Researcher: The target is a GFA family protein from Parasphingopyxis, possibly just one domain of it: MSGPIKAAWICHCSQCRRANGSAFNIAVPVDGDRIDWIARNHVTEYESSPGKYRGFCGRCGSPLWSRRDVRPDHYRLKGGLFDALTPERTEHIFWADRLPWVEAMNDLSKHDAFPPDWRG

The starting nanobody is: EVQLQASGGGLVQPGGSLRLSCAASGITDRIFEMSWYRQAPGKQREVVATIIFPDYTEYQDSVEGRFTISRDMAKNTVYLQMNSLKPEDTAVYFCNAELGEDSDEGYWGQGTQVTVSS

Backbone model:
């Protein structure tokens, strides 16, 4: 990935939650020529609906992106792929659909690793 | 379901202007983005301009500076103002709406013909 990231969208809609198995999706739109394809040797795609494709790692199952065939070379990367993500514009979208506890998440107990009584 | 009605095409001389409209009806409060695409005879459909609600816009390099996509929230309508038109802009123009950022629900309007010739 090269160049500045212009936007990231934090989407709370139910389709995004189901597609990502998470409380929300973080989508990072990029042009494909900014992606380092050498690191993607095990990428697999499938057509999730007519003209829409989702990429994932064929070795570990990690979701990587979505794209549409009518917009070649335009990808929406999953925000979790970035160790540091500082987009110029970041907003929550479909906020009304959020899971109720998302607002309270920052008030929960935090541990640098497992909690003290973690037994597995 | 979303229904899209595109209009505003026509015949215009080089250097002229047109304004395309795409009116959306149905479940429009779920629309994440709307785009204008075009398809010239013998060519693949290509994206021309995109607006991600409320106001984030992207343009194809060949039209940037000449075309402007905009939105009227009250009318659920997206516009493409096309200025300084060239013969290369001749195509059928289609509007598209995508629901949710990462969903499988997209909708297309009927095409509207834009012809730029002297």
């Amino acid at each position: 990935m090269s160049g500045p990231i212009k936007a990231a969208w934090i989407c709370h809609c139910s389709q995004c939650r189901r597609a990502n198995g998470s409380a929300f999706n973080i989508a990072v739109p990029v042009d494909g020529d900014r992606i380092d394809w050498i690191a993607r040797n095990h990428v697999t795609e499938y057509e999730s609906s007519p003209g829409k494709y989702r990429g994932f790692c064929g070795r570990c199952g990690s979701p990587l992106w979505s794209r549409r065939d009518v917009r070649p070379d335009h990808y929406r990367l999953k925000g979790g792929l970035f160790d540091a993500l500082t987009p110029e514009r970041t907003e929550h979208i479909f906020w009304a659909d959020r899971l109720p506890w998302v607002e309270a998440m920052n008030d929960l107990s935090k541990h640098d690793a497992f909690p003290p009584d973690w037994r597995g | 379901e979303v229904q899209l009605q595109a209009s505003g095409g026509g015949l215009v001389q080089p250097g002229g202007s047109l304004r395309l409209s795409c009116a959306a009806s149905g479940i429009t409060d779920r629309i994440f983005e709307m785009s204008w695409y075009r398809q010239a005879p013998g060519k693949q459909r290509e994206v021309v301009a995109t607006i991600i609600f409320p106001d984030y816009t992207e343009y194809q390099d060949s039209v940037e500076g000449r075309f402007t996509i905009s939105r009227d929230m009250a009318k659920n309508t997206v516009y493409l103002q096309m200025n300084s038109l060239k013969p290369e802009d001749t195509a059928v123009y289609f509007c598209n709406a995508e629901l949710g950022e990462d969903s499988d629900e997209g909708y297309w309007g009927q095409g509207t013909q834009v012809t730029v010739s002297s």

How does it sit?

Modeller: It has no reliable placement on the target. All structures and binding verdicts here come from computation, not experiment. Numbering is sequential along each chain, and each mutant is compared with the reference, the best design so far.

Researcher: Does Y to Q at position 56, with E to A at 101, sacrifice binding strength?

Modeller: No, predicted strength is about the same. Neither version settles on the target, so there are no contacts to compare. The start remains the reference.

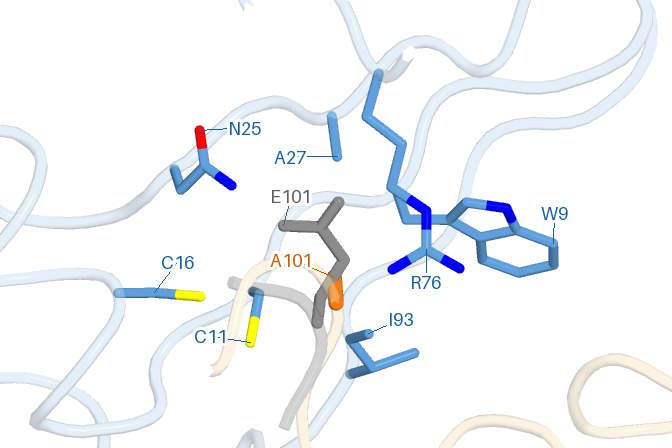
E to A at 101 near target N25 and R76, with old side chains gray, new ones orange and target residues blue. Dashes in these pictures mark polar contacts in a single prediction; a bond that most other predictions lack is treated as absent in the text.

Researcher: Is binding preserved with R to H at position 30, F to G at 53 and Y to F at 56?

Modeller: Preserved and greatly improved, in the prediction. A defined pose appears. In CDR1, H30 packs against target F94 and D97 and hydrogen-bonds to D97. In CDR2, F56 lies against target A7, W9 and R89, a partly nonpolar patch that plausibly suits its ring, while G53 makes no lasting contact. The credit can't be divided, and all three enter the reference.

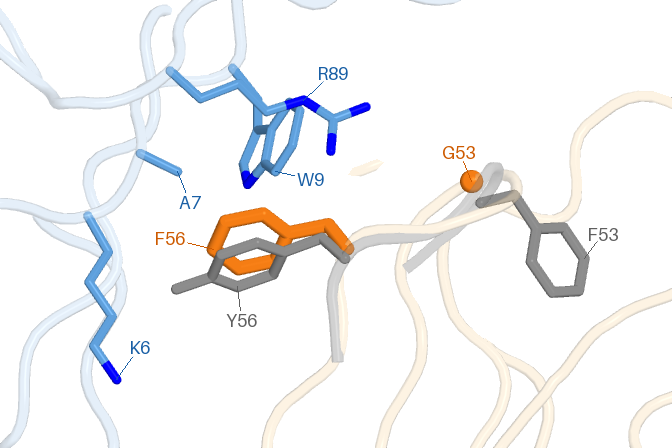
Y to F at 56 and F to G at 53, with target A7, W9 and R89.

Researcher: So if I introduce T to I at position 50 and G to L at 100, does binding go down?

Modeller: Yes, predicted binding drops sharply, and the pose becomes uncertain. In the reference, T50 grazes target R71, and G100 in CDR3 grazes target C13, C16 and F94. Leucine might crowd that spot, but such light contacts explain little.

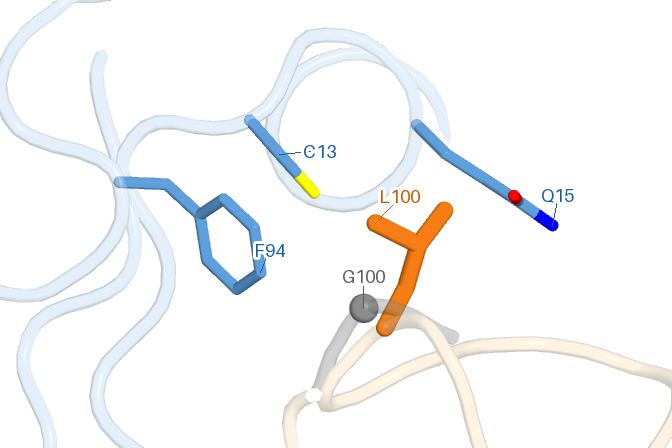
G to L at 100, with target C13, Q15 and F94.

Researcher: What is the expected effect of H to L at position 30 with S to Y at 103?

Modeller: Much weaker binding is expected, with no dependable pose. Leucine cannot reproduce H30's hydrogen bond to target D97. Tyrosine may be too large to replace S103, which rests against target Q15 and bonds through the backbone to target K52.

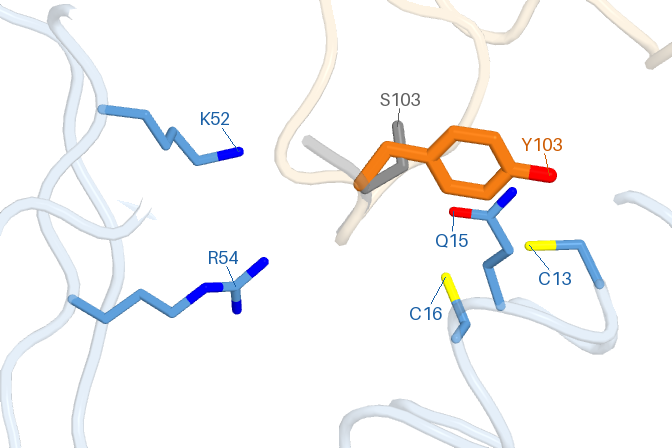
S to Y at 103, with target Q15, K52 and R54.

Researcher: Do D to Y at position 29, D to T at 55 and S to F at 103 sacrifice strength?

Modeller: Yes, a great deal of predicted strength, along with the defined pose. D29 only brushes target F94, but D55 has a salt bridge to target R89 that neutral threonine cannot form. Another ring at 103 may contribute.

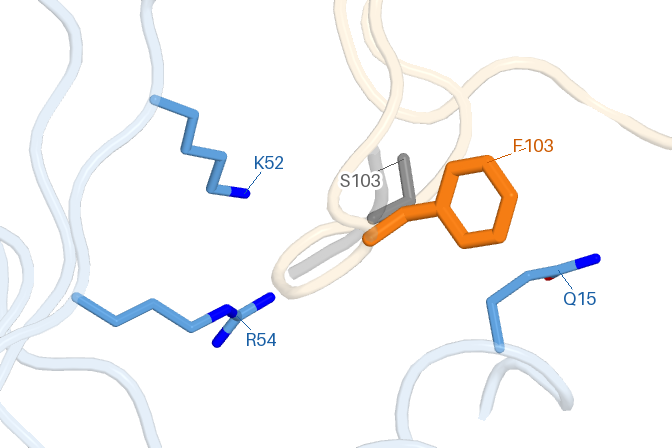
S to F at 103, with target Q15, K52 and R54.

Researcher: Is binding preserved with N to H at position 96 and G to D at 106?

Modeller: Preserved and improved, as modelled. Both CDR3 positions meet target R68. H96 packs against it where asparagine made a hydrogen bond, and D106 adds packing and a salt bridge where glycine had no stable contact. This seems to outweigh losing F56's packing on target R89 and a hydrogen bond from D104 to target S49. Both mutations join the reference.

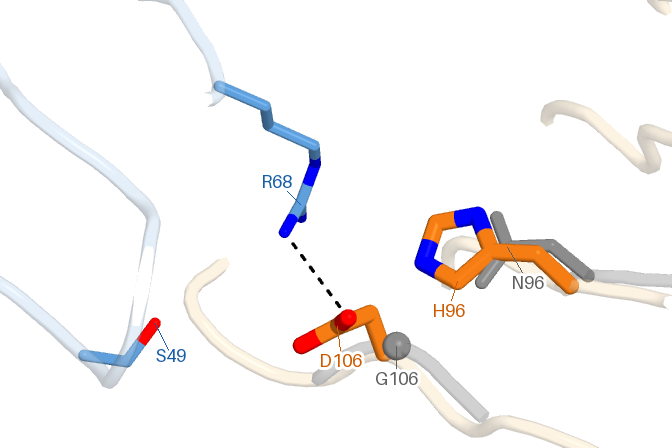
N to H at 96 and G to D at 106, with target S49 and R68.

Researcher: So if I introduce T to W at position 50, does binding go down?

Modeller: No, predicted binding goes up. Threonine hardly reaches target R71, whereas tryptophan packs against both R71 and H74, probably because its broad ring suits their flat groups. The binder's framework Y37 gains a hydrogen bond to R71, and its E58 switches its salt bridge from R71 to target K6. The reference now carries W50.

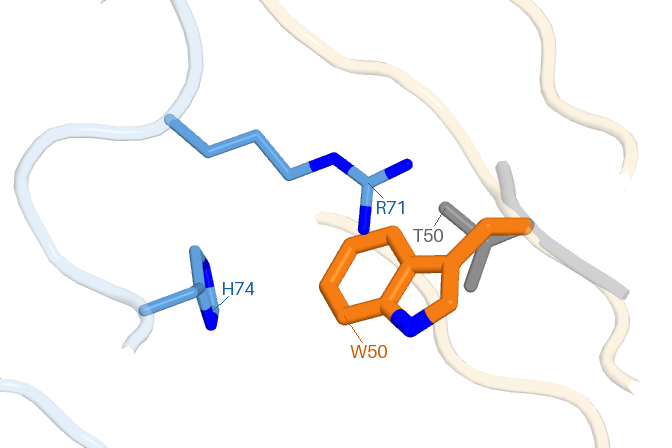
T to W at 50, with target R71 and H74.

Researcher: What should I expect from W to D at position 50, E to D at 98 and D to L at 104?

Modeller: A large expected loss, with no settled pose. The ring at 50 is gone, and a shorter acid may not reach E98's salt-bridge partners, target R68 and R76. Leucine also lacks the polar group D104 uses to hydrogen-bond to target S48 and pair with target R54.

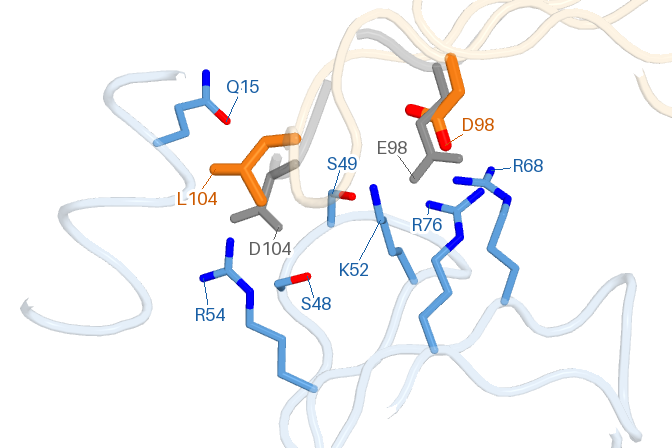
D to L at 104 and E to D at 98, with target S48, R54, R68 and R76.

Researcher: Does F to S at position 32 sacrifice binding strength?

Modeller: Yes, predicted strength falls steeply. F32 in CDR1 packs against target W9, I93 and F94, while serine keeps only F94. The binder's E101 picks up packing on W9 but loses its hydrogen bond to target N25. This lone mutation suggests that the hydrophobic patch needs a large nonpolar partner.

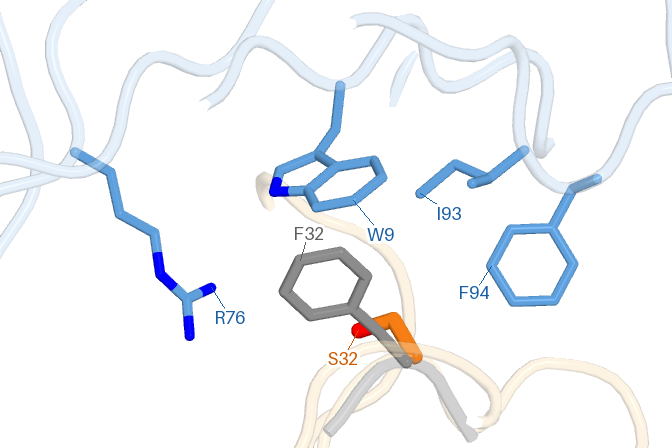
F to S at 32, with target W9, I93 and F94.

Researcher: Is binding preserved with G to R at position 100, S to L at 103 and D to G at 104?

Modeller: No, it's predicted to be greatly reduced. R100 packs against target C13, Q15 and F94, and L103 moves to target A19, losing the backbone bond to K52. Glycine at 104 merely skims target S49, giving up the hydrogen bonds and the R54 bridge. The binder's H30 and F32 also lose target D97 and W9 respectively, and new contacts elsewhere apparently don't compensate.

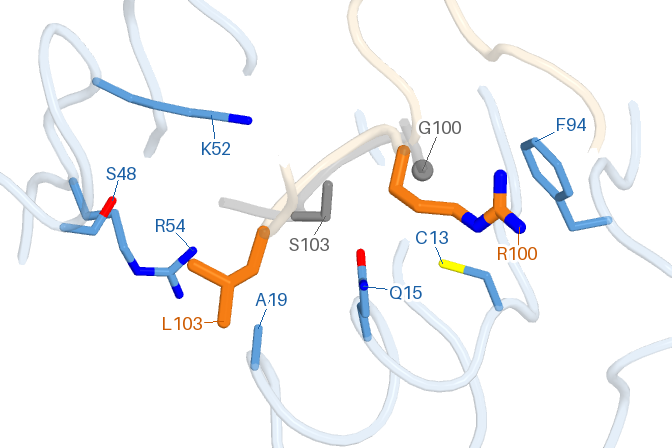
S to L at 103 and G to R at 100, with target C13, Q15, A19 and F94.

Researcher: So if I introduce H to R at position 30 and H to N at 96, does binding go down?

Modeller: Yes, modelled binding drops. R30 forms a salt bridge with target D97 but lacks histidine's packing on F94. N96 only grazes target R68, and framework W108 leaves target V70. Lost packing may outweigh the new charge pair.

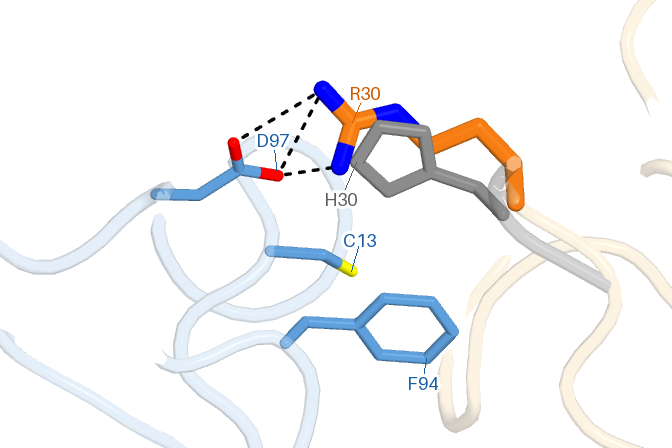
H to R at 30, with target C13, F94 and D97.

Researcher: What is the expected effect of D to S at position 29, I to V at 52 and D to L at 104?

Modeller: Binding is expected to diminish greatly. S29 loses a faint contact with target F94, and V52, like isoleucine, packs on target W9. L104 still lies against target S48 and S49 and gains a backbone bond to Q15, but its hydrogen bonds to those serines and the R54 bridge vanish. That is a plausible cause, though the binder's H30 and D102 also lose hydrogen bonds to target D97 and N20.

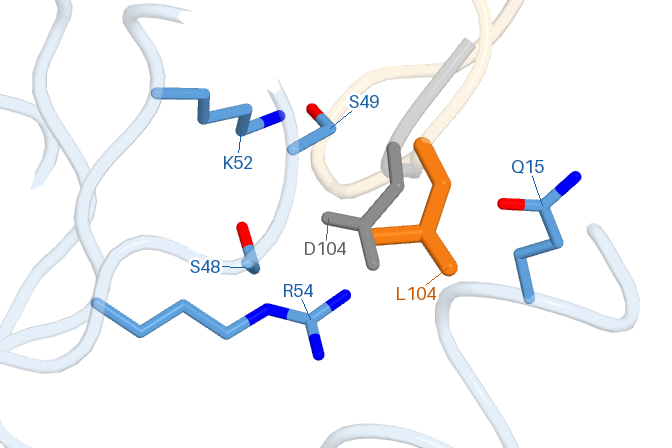
D to L at 104, with target Q15, S48, S49 and R54.

Researcher: Does H to Q at position 30, with F to E at 56, sacrifice strength?

Modeller: Yes, the computed loss is large. Q30 keeps target F94 but loses D97. F56 covers target K6, A7 and W9, whereas glutamate just brushes W9 and R89, probably a poor match for nonpolar surface. The binder's nearby D55 and E58 lose their salt bridges too.

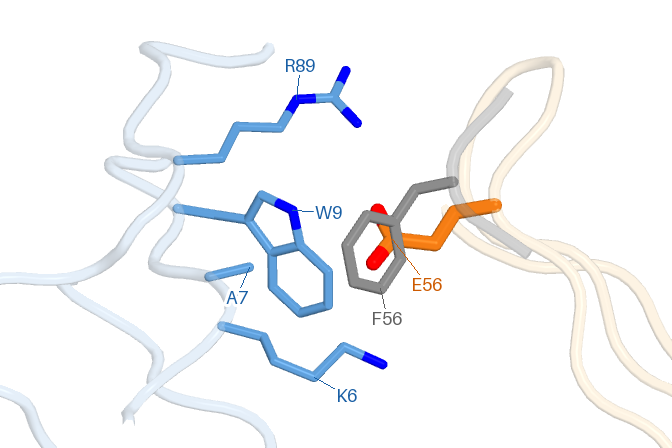
F to E at 56, with target K6, A7, W9 and R89.

Researcher: Is binding preserved with W to T at position 50 and E to Y at 58?

Modeller: No, it's heavily reduced in the prediction. Y58 takes over tryptophan's packing on target R71 and H74, while T50 only skims target V70 and R71. That gives up E58's bridge to target K6, and the binder's H96 and D102 lose contacts with target R68, K52 and R54. Moving the ring seems to disturb the wider fit.

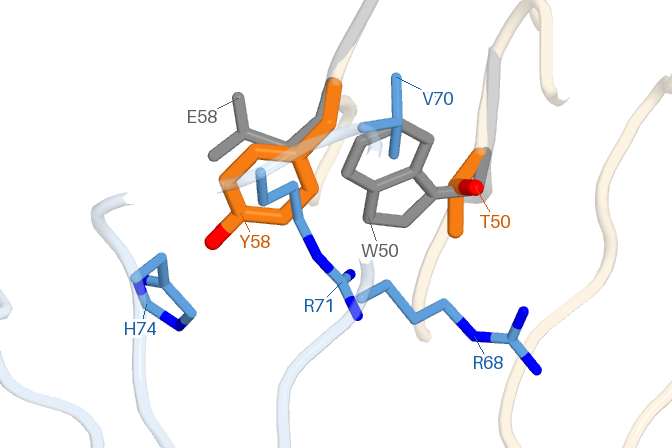
E to Y at 58 and W to T at 50, with target V70, R71 and H74 and the old binder laid onto the new pose.

Researcher: So if I introduce D to E at position 55 and D to A at 104, does binding go down?

Modeller: Yes, predicted binding plunges, and no clear pose remains. Glutamate keeps the charge that pairs D55 with target R89, though with a longer reach. Alanine removes the carboxylate serving target S48 and R54, which looks the likelier cause.

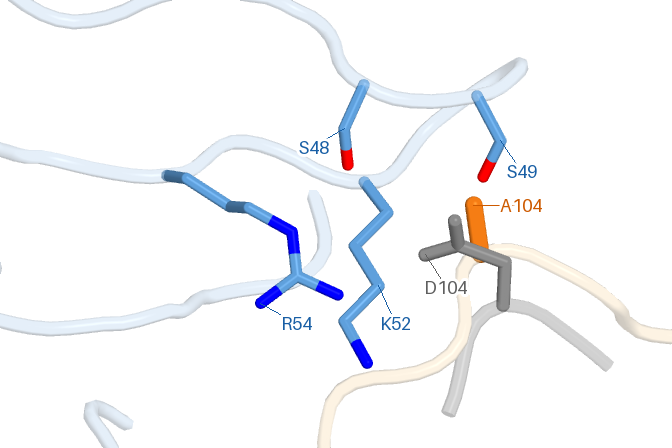
D to A at 104, with target S48, S49 and R54.

Researcher: What should I expect from S to D at position 103?

Modeller: It is expected to diminish binding. Aspartate keeps serine's packing on target Q15 and backbone bond to target K52, but K52's salt bridge shifts from the binder's D102 to D104. The extra acid may unsettle an already acidic loop, though the contacts give no clear explanation.

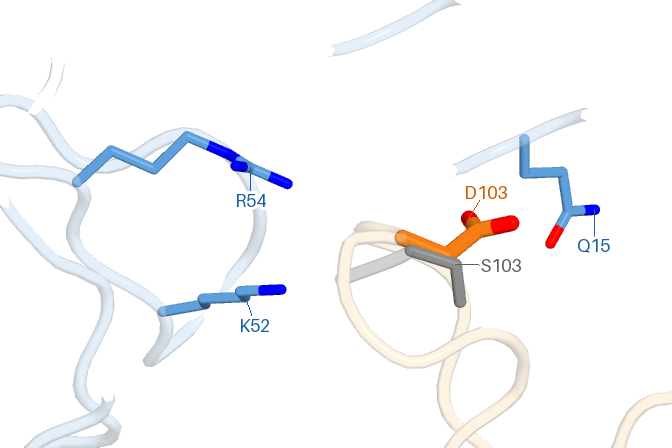
S to D at 103, with target Q15, K52 and R54.

Researcher: Does I to D at position 31, with F to I at 56, sacrifice strength?

Modeller: Yes, predicted strength falls greatly, and the placement becomes unreliable. Aspartate puts a charge where I31 lightly touches target F94, and branched isoleucine may fit target K6, A7 and W9 less well than a flat ring. Either could be responsible.

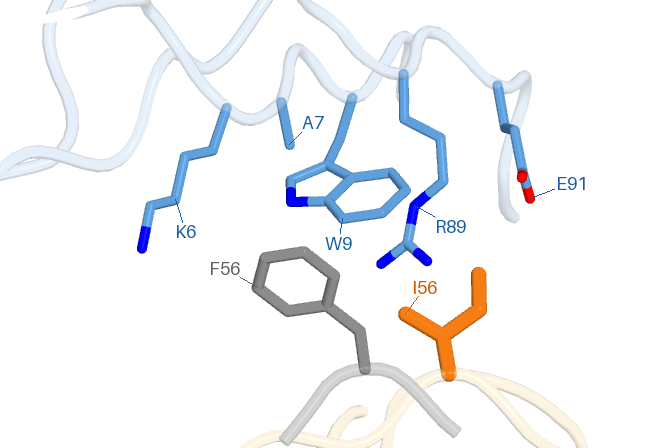
F to I at 56, with target K6, A7 and W9.

Researcher: Which design is best overall?

Modeller: The reference carrying H30, W50, G53, F56, H96 and D106: EVQLQASGGGLVQPGGSLRLSCAASGITDHIFEMSWYRQAPGKQREVVAWIIGPDFTEYQDSVEGRFTISRDMAKNTVYLQMNSLKPEDTAVYFCHAELGEDSDEDYWGQGTQVTVSS

It is predicted to bind far better than the start, with moderate confidence in its interface.

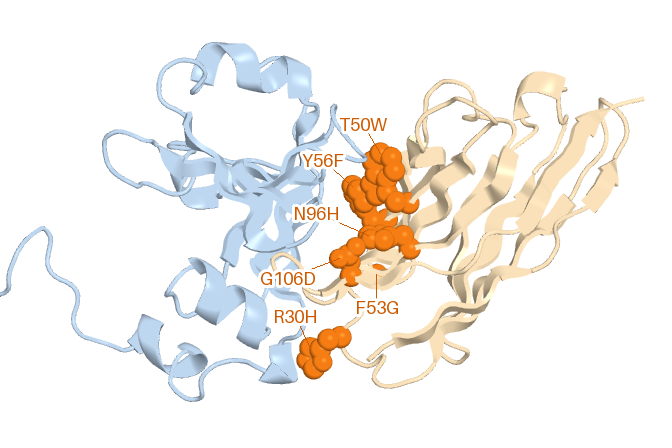
The final complex, with the target pale blue, the binder pale orange and side chains that differ from the start as orange spheres.

Researcher: What does this target want from a binder?

Modeller: The predictions favor rings: F32 against target W9, I93 and F94, F56 against target K6, A7 and W9, and W50 against target R71 and H74. Histidines suit binder position 30, beside target F94 and D97, and position 96, beside target R68.

They also favor acids facing the target's basic residues. In CDR3, E98 pairs with target R68 and R76, E101 with R76, D102 with K52, R54 and K78, D104 with R54, and D106 with R68. Outside that loop, E33 pairs with target R71 and R76, D55 with R89, and E58 with K6.

They argue against losing those rings, removing the acid at 104, enlarging G100, or putting bulk or an extra acid at 103. Only the mutations at 32, T to W at 50 and S to D at 103 are seen alone, so the other preferences are less certain.